# Refining a nanobody against a Paracoccus amoyensis methyltransferase

The target is an FkbM family methyltransferase from Paracoccus amoyensis, or possibly one domain of it: MGNHTVFLGAILGLQGYAIEQDADTYARLVGNIAANDLTDSVRPINAAVGRDFARASGIGGSAQHNSGTRMIHLDRGGDVQVIPLDSLQLKRLDLLKVDVEGFEVACMKGAAITIMRHKPLIIAEAINRQSFDDLVTCLEPLGYRPTRRYNVTPTYLFEAV

The starting binder is a nanobody (VHH): QVQLVESGGGLVQAGGSLRLSCAASGYTSSINIMGWYRQAPGKERELVAGILSSSSNTYYADSVKGRFTISRDNAKNTVYLQMNSLKPEDTAVYYCAALGDSSDAGWYWGQGTQVTVSS

The modelled site on the target is mostly helical, taking in D86, V105, K109, G110, A112, I113, M116, R117, D134, T137, C138, P141 and L142, while loops supply R51, D52 and K119. Residues are numbered sequentially along each chain, with no antibody numbering scheme. Every structure and every effect on binding described here comes from computation rather than experiment. Each candidate is made from, and compared with, the working design, meaning the best one so far.

1. Y59W, in CDR2, is predicted to impair binding. Tryptophan enlarges the aromatic side chain and removes its hydroxyl, but neither the starting nanobody nor this candidate can be placed reliably on the target, so contacts cannot explain the difference.

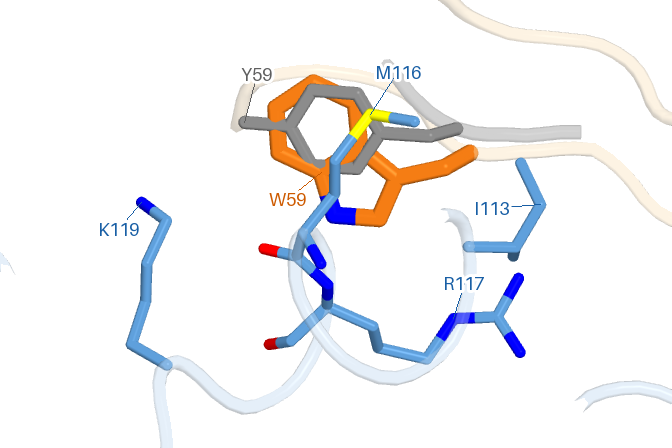
Y59W near target I113, M116, R117 and K119, with the old side chain gray, the new one orange and target residues blue. Here and below, any dashes link polar atoms that lie close in one sampled model; some don't hold up in repeat predictions, and the text doesn't count them.

2. With S102D in CDR3, the nanobody is predicted to bind better. It now takes up a defined position, in which D102 just grazes target R51 and K109. Both are positively charged, so the new carboxylate probably helps through electrostatic attraction even without close contact. This becomes the working design.

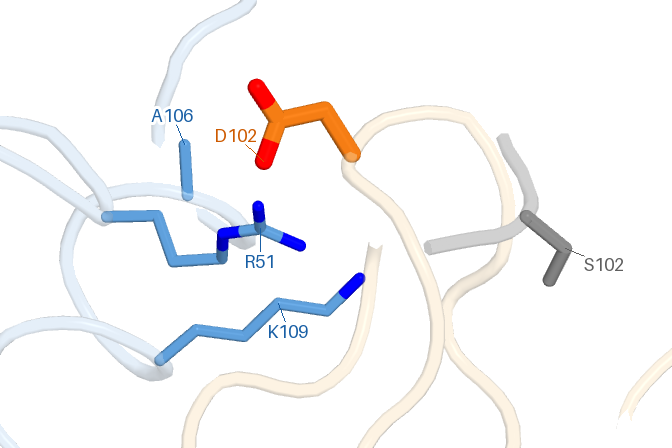
S102D beside target R51, A106 and K109, with the old binder laid onto the new pose.

3. A105L+W107V, both in CDR3, is predicted to bind far worse. In the working design, A105 rests on target V105 and D134, while W107 lies against target P141 and L142 and hydrogen-bonds to the backbone of C138. The candidate has no dependable placement. Valine cannot replace the indole's broad face or hydrogen bond, and leucine may crowd the alanine's space, so either could be responsible.

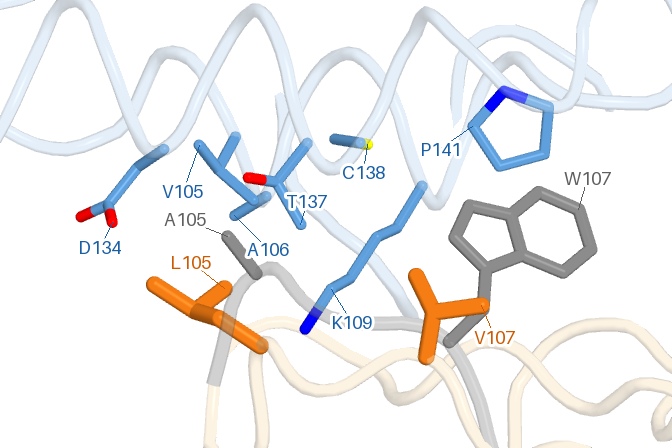
A105L+W107V laid onto the earlier design's pose, near target V105, D134, C138 and P141.

4. The model makes L52M+D102F far less likely to bind. L52 in CDR2 had only brushed target D86 and I113, and D102 had been near target R51 and K109, but now no clear binding mode emerges. Losing the negative charge is a plausible cause, although the more flexible methionine may contribute.

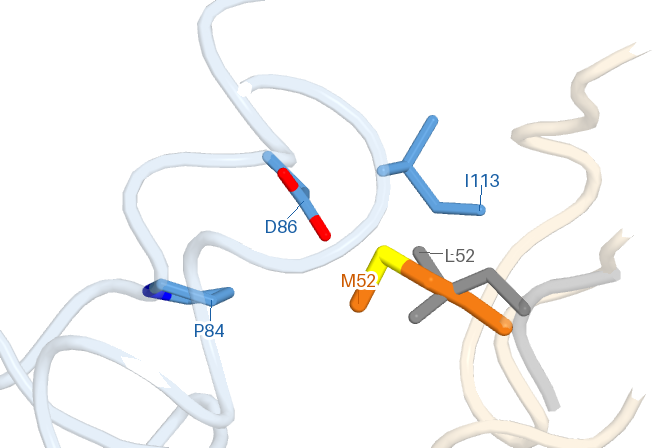
L52M with target P84, D86 and I113.

5. N32D+G100Y is predicted to impair binding severely. N32 in CDR1 had leaned on target R51 and hydrogen-bonded to the backbone of target K109, and the backbone of G100 in CDR3 had also bonded to K109. The complex is no longer well defined. Aspartate lacks asparagine's hydrogen-bond donor, and tyrosine may be too bulky here.

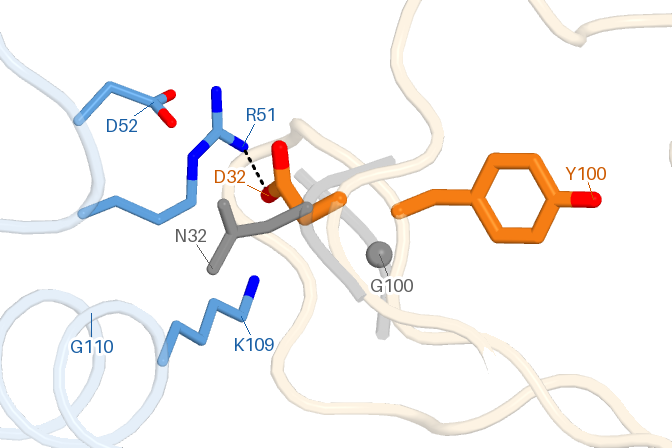
N32D+G100Y among target R51, D52, K109 and G110.

6. S103Y, in CDR3, leaves predicted binding about the same. The serine has no consistent partner, and the tyrosine only skims target G102 and F103. Binder D102 gains contact with target A106 while binder I33 loses target A112, perhaps an even trade. The working design still carries only S102D.

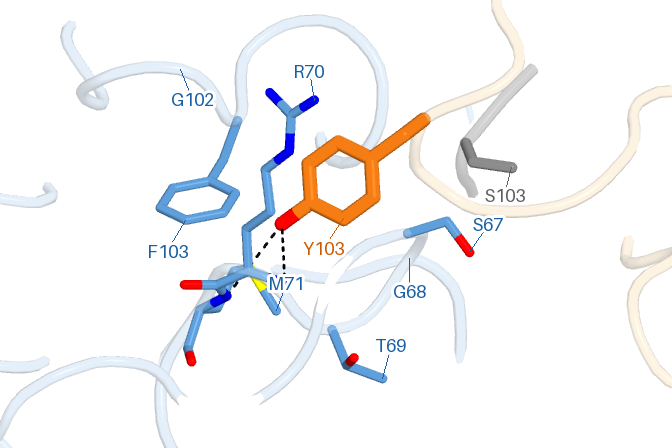
S103Y near target S67 through M71, G102 and F103.

7. I33L+N57D is predicted to bind far better. In CDR1, L33 keeps isoleucine's hydrophobic contacts with target I113 and M116 but gives up A112. In CDR2, residue 57 exchanges contact with target I113 for a salt bridge to R117. Binder W107 also settles against target C138, while the backbone of binder D104 loses a hydrogen bond to target K109. The charge pair and the reshaped hydrophobic side chain may both help, and both are carried forward.

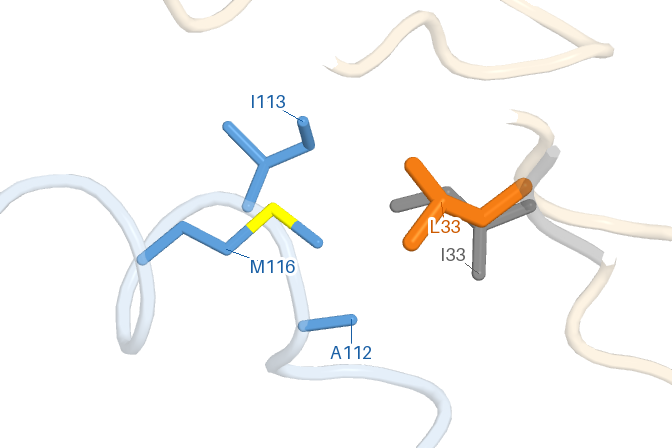
I33L against target A112, I113 and M116.

8. Binding is predicted to worsen with T58E+G100S. Residue 58 in CDR2 still hydrogen-bonds to target R117, and residue 100 to target K109, both through binder backbone atoms. Binder A105 loses contact with target C138, which may reflect a small shift in CDR3, but the contacts otherwise explain little.

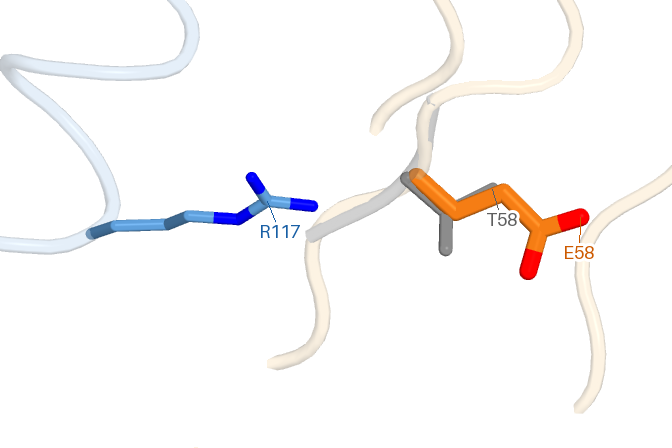
T58E beside target R117.

9. D57E+D102Y is less likely to bind, by the model. The longer E57 keeps the salt bridge and lies along target R117. Y102 reaches further than aspartate, hydrogen-bonding to the backbones of target R51 and D52 and touching R51, L74 and A106. The backbones of binder D101 and D104 also gain bonds to target K109. However, D101 loses its salt bridge to target R51, and binder A105 leaves target T137 and C138. The additions apparently fail to repay those losses and the missing charge.

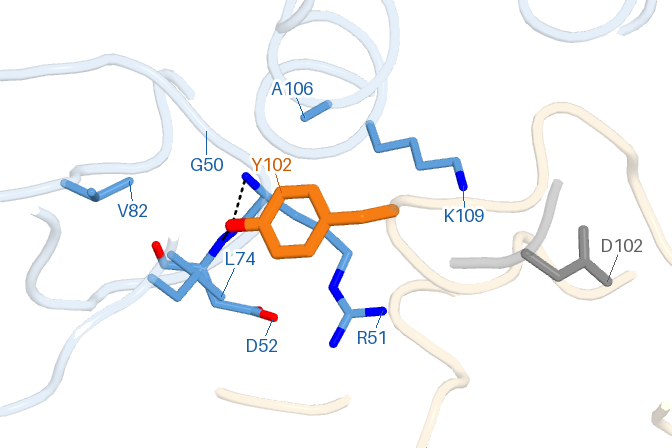
D102Y near target R51, D52, L74, A106 and K109, with the old binder laid onto the new pose.

10. L33A+D102S is predicted to bind much worse. Alanine shortens a side chain that had reached target I113 and M116, and serine undoes the acidic substitution near target K109. No reliable pose remains, plausibly because hydrophobic contact and charge attraction are reduced together.

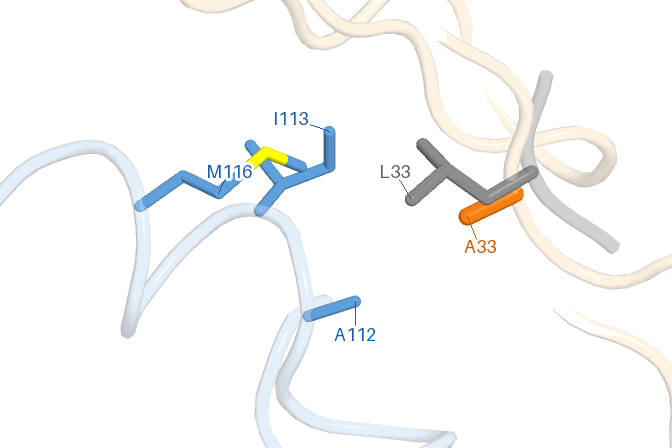
L33A with target A112, I113 and M116.

11. G100L+G106K, replacing two CDR3 glycines, is predicted to improve binding. L100 keeps the backbone bond to target K109, and residue 106 moves its glancing contact from target K109 to T137. Binder D102 now forms a salt bridge with K109, and the backbone of binder D104 bonds to it again. In exchange, binder S30 and N32 lose contacts with target R51, binder D57 loses its salt bridge, and binder D101 approaches the like-charged target D52. A less flexible loop that holds K109 more closely may outweigh these costs. Both substitutions join the working design.

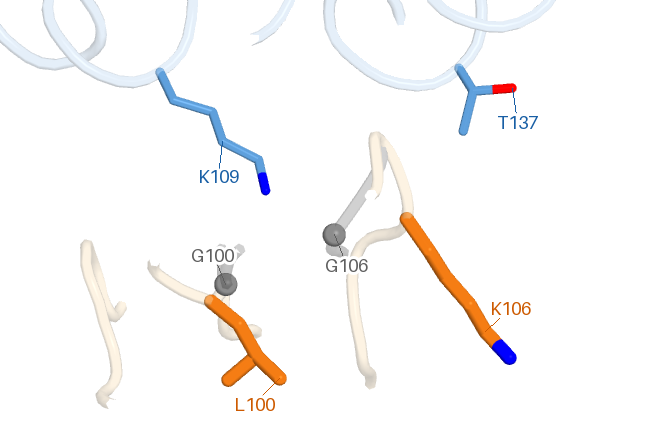
G100L+G106K with target K109 and T137.

12. For Y59Q+K106Y, the prediction is far worse binding. Y59 had rested on target M116 and R117 and hydrogen-bonded to K119, whereas K106 had only marginal contact with target T137. The candidate cannot be placed with confidence. Removing the well-engaged ring at 59 seems the likelier cause, but the two effects are not separated.

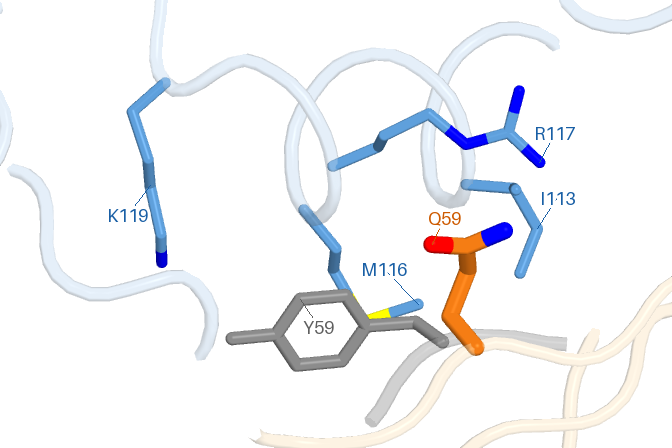
Y59Q near target I113, M116, R117 and K119.

13. T58I+L100D is much less likely to bind in the model. Both positions keep their backbone bonds, to target R117 and K109 respectively, and binder D57 regains its salt bridge with R117. Yet K109 loses its hydrogen bond from binder N32 and its salt bridge with binder D102. An extra acid near a lysine need not help, and this pair seems to disturb the partners already around it.

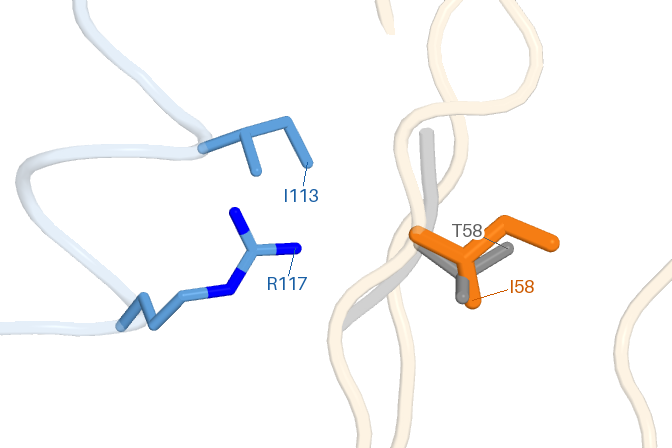
T58I beside target I113 and R117.

14. L33T+D104R is predicted to impair binding. The smaller, more polar T33 touches target A112 instead of I113 and M116, while binder D57 picks up contact with I113. R104 in CDR3 keeps the backbone bond to target K109 but brings a positive charge near it. Poorer hydrophobic coverage, charge repulsion or both could account for the result.

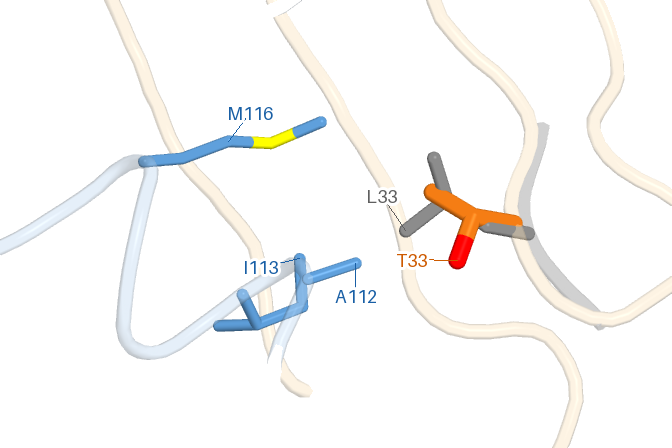
L33T with target A112, I113 and M116.

15. S103Y, tried on the current working design, makes no appreciable difference to predicted binding. Serine now sits at the edge of target R51, V105 and K109, and tyrosine makes fuller contact with target R51 and A106. That contact apparently adds little, and S103 stays.

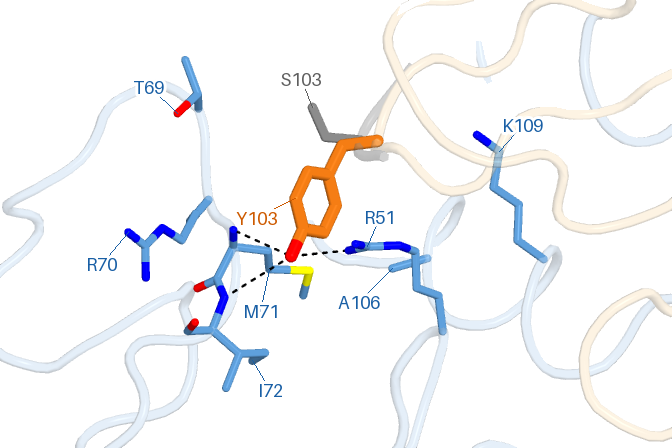
S103Y near target R51, T69 through I72, A106 and K109.

16. With N32F+M34V in CDR1, the candidate is predicted to bind better. F32 gives up asparagine's hydrogen bond to the backbone of target K109 and lies against target R51 and K109, whose long side chains can accommodate an aromatic ring. Residue 34 has no lasting target contact before or after, so any effect is probably indirect. Binder L33 loses target I113, but binder D101 is no longer close to target D52, which may ease repulsion. Both substitutions are kept.

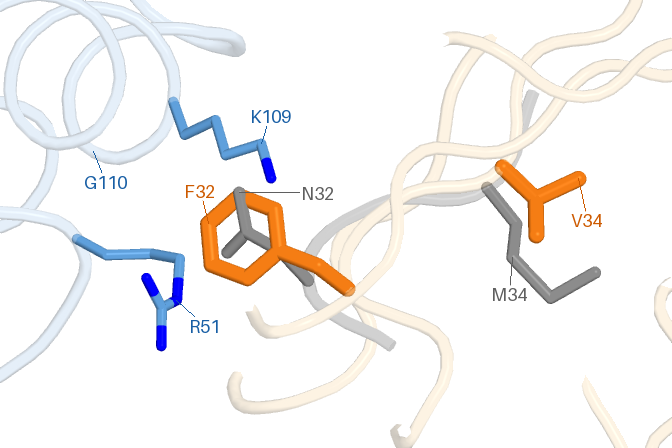
N32F+M34V with target R51, K109 and G110.

17. D102W+A105F is predicted to impair binding greatly. D102 had made backbone hydrogen bonds to target R51 and K109 as well as the K109 salt bridge, and A105 had nestled among target V105, D134, T137 and C138. The model finds no convincing arrangement for the candidate. Tryptophan removes the charge, and phenylalanine probably overfills the alanine's space.

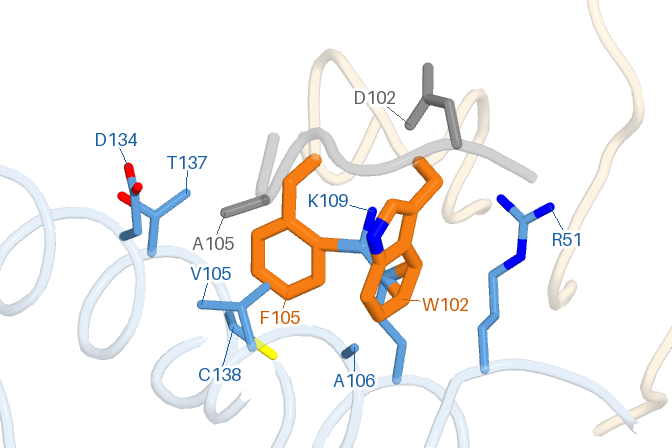
D102W+A105F among target R51, V105, K109, D134, T137 and C138.

18. D101Q+A105I, both in CDR3, is far less likely to bind, by the model. Q101 trades the salt bridge with target R51 for a hydrogen bond from its own backbone. I105 keeps target V105, D134 and T137 but loses C138. Binder D102 also loses its backbone bond to R51 and its salt bridge with target K109, suggesting that lost charge, added bulk or both unsettle the loop.

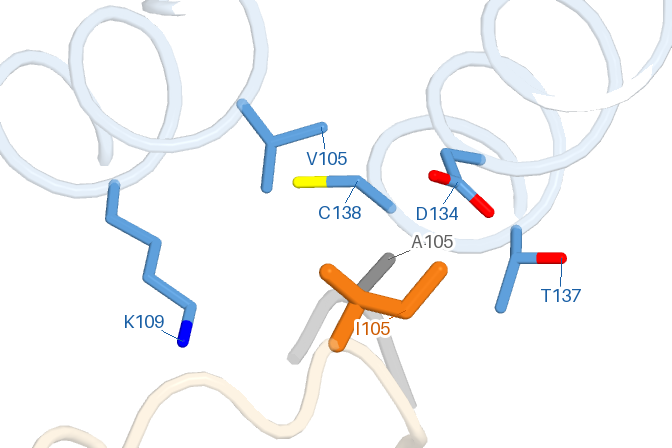
A105I with target V105, K109, D134, T137 and C138.

The best design overall is candidate 16, which carries N32F+I33L+M34V+N57D+G100L+S102D+G106K. It has a confidently modelled interface and is predicted to bind far better than the starting nanobody.

Its sequence is: QVQLVESGGGLVQAGGSLRLSCAASGYTSSIFLVGWYRQAPGKERELVAGILSSSSDTYYADSVKGRFTISRDNAKNTVYLQMNSLKPEDTAVYYCAALLDDSDAKWYWGQGTQVTVSS

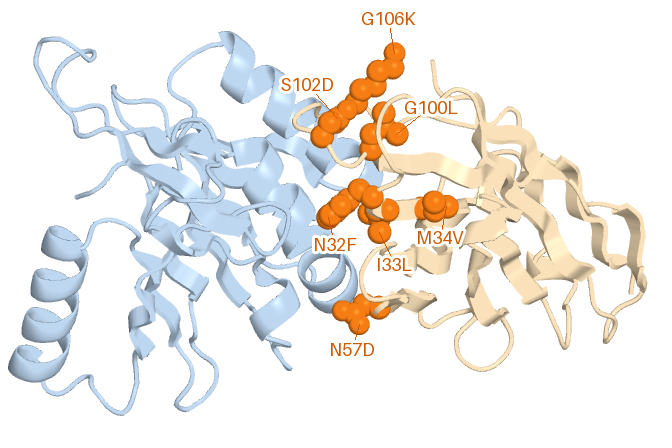
The whole final complex, with the target pale blue, the binder pale orange and the side chains that differ from the start as orange spheres.

The predictions favor a binder that surrounds target R51 and K109 with an acidic CDR3. Binder D101 pairs with R51 and D102 with K109, and S102D is the only gain traced to a single substitution. The backbones of binder L100, D102 and D104 also hydrogen-bond to K109, while binder L99 and the aromatic F32 supply nonpolar contact. Binder position 103 accepts serine or tyrosine about equally.

Along target I113, M116 and R117, the model favors leucines at binder 33 and 52 and tyrosine at 59, supported by framework L47 and the backbone of T58. From target D134 to L142, it favors a small alanine at binder 105 and a broad tryptophan at 107, with framework Y37 and W109 against target P141.

The changes to avoid, by these predictions, are removing the acids at binder 101, 102 or 104, adding one at 32 or 100, enlarging A105, shrinking L33 or W107, and replacing T58 or Y59. Apart from Y59W, these warnings come from paired substitutions, so the share of each remains an inference.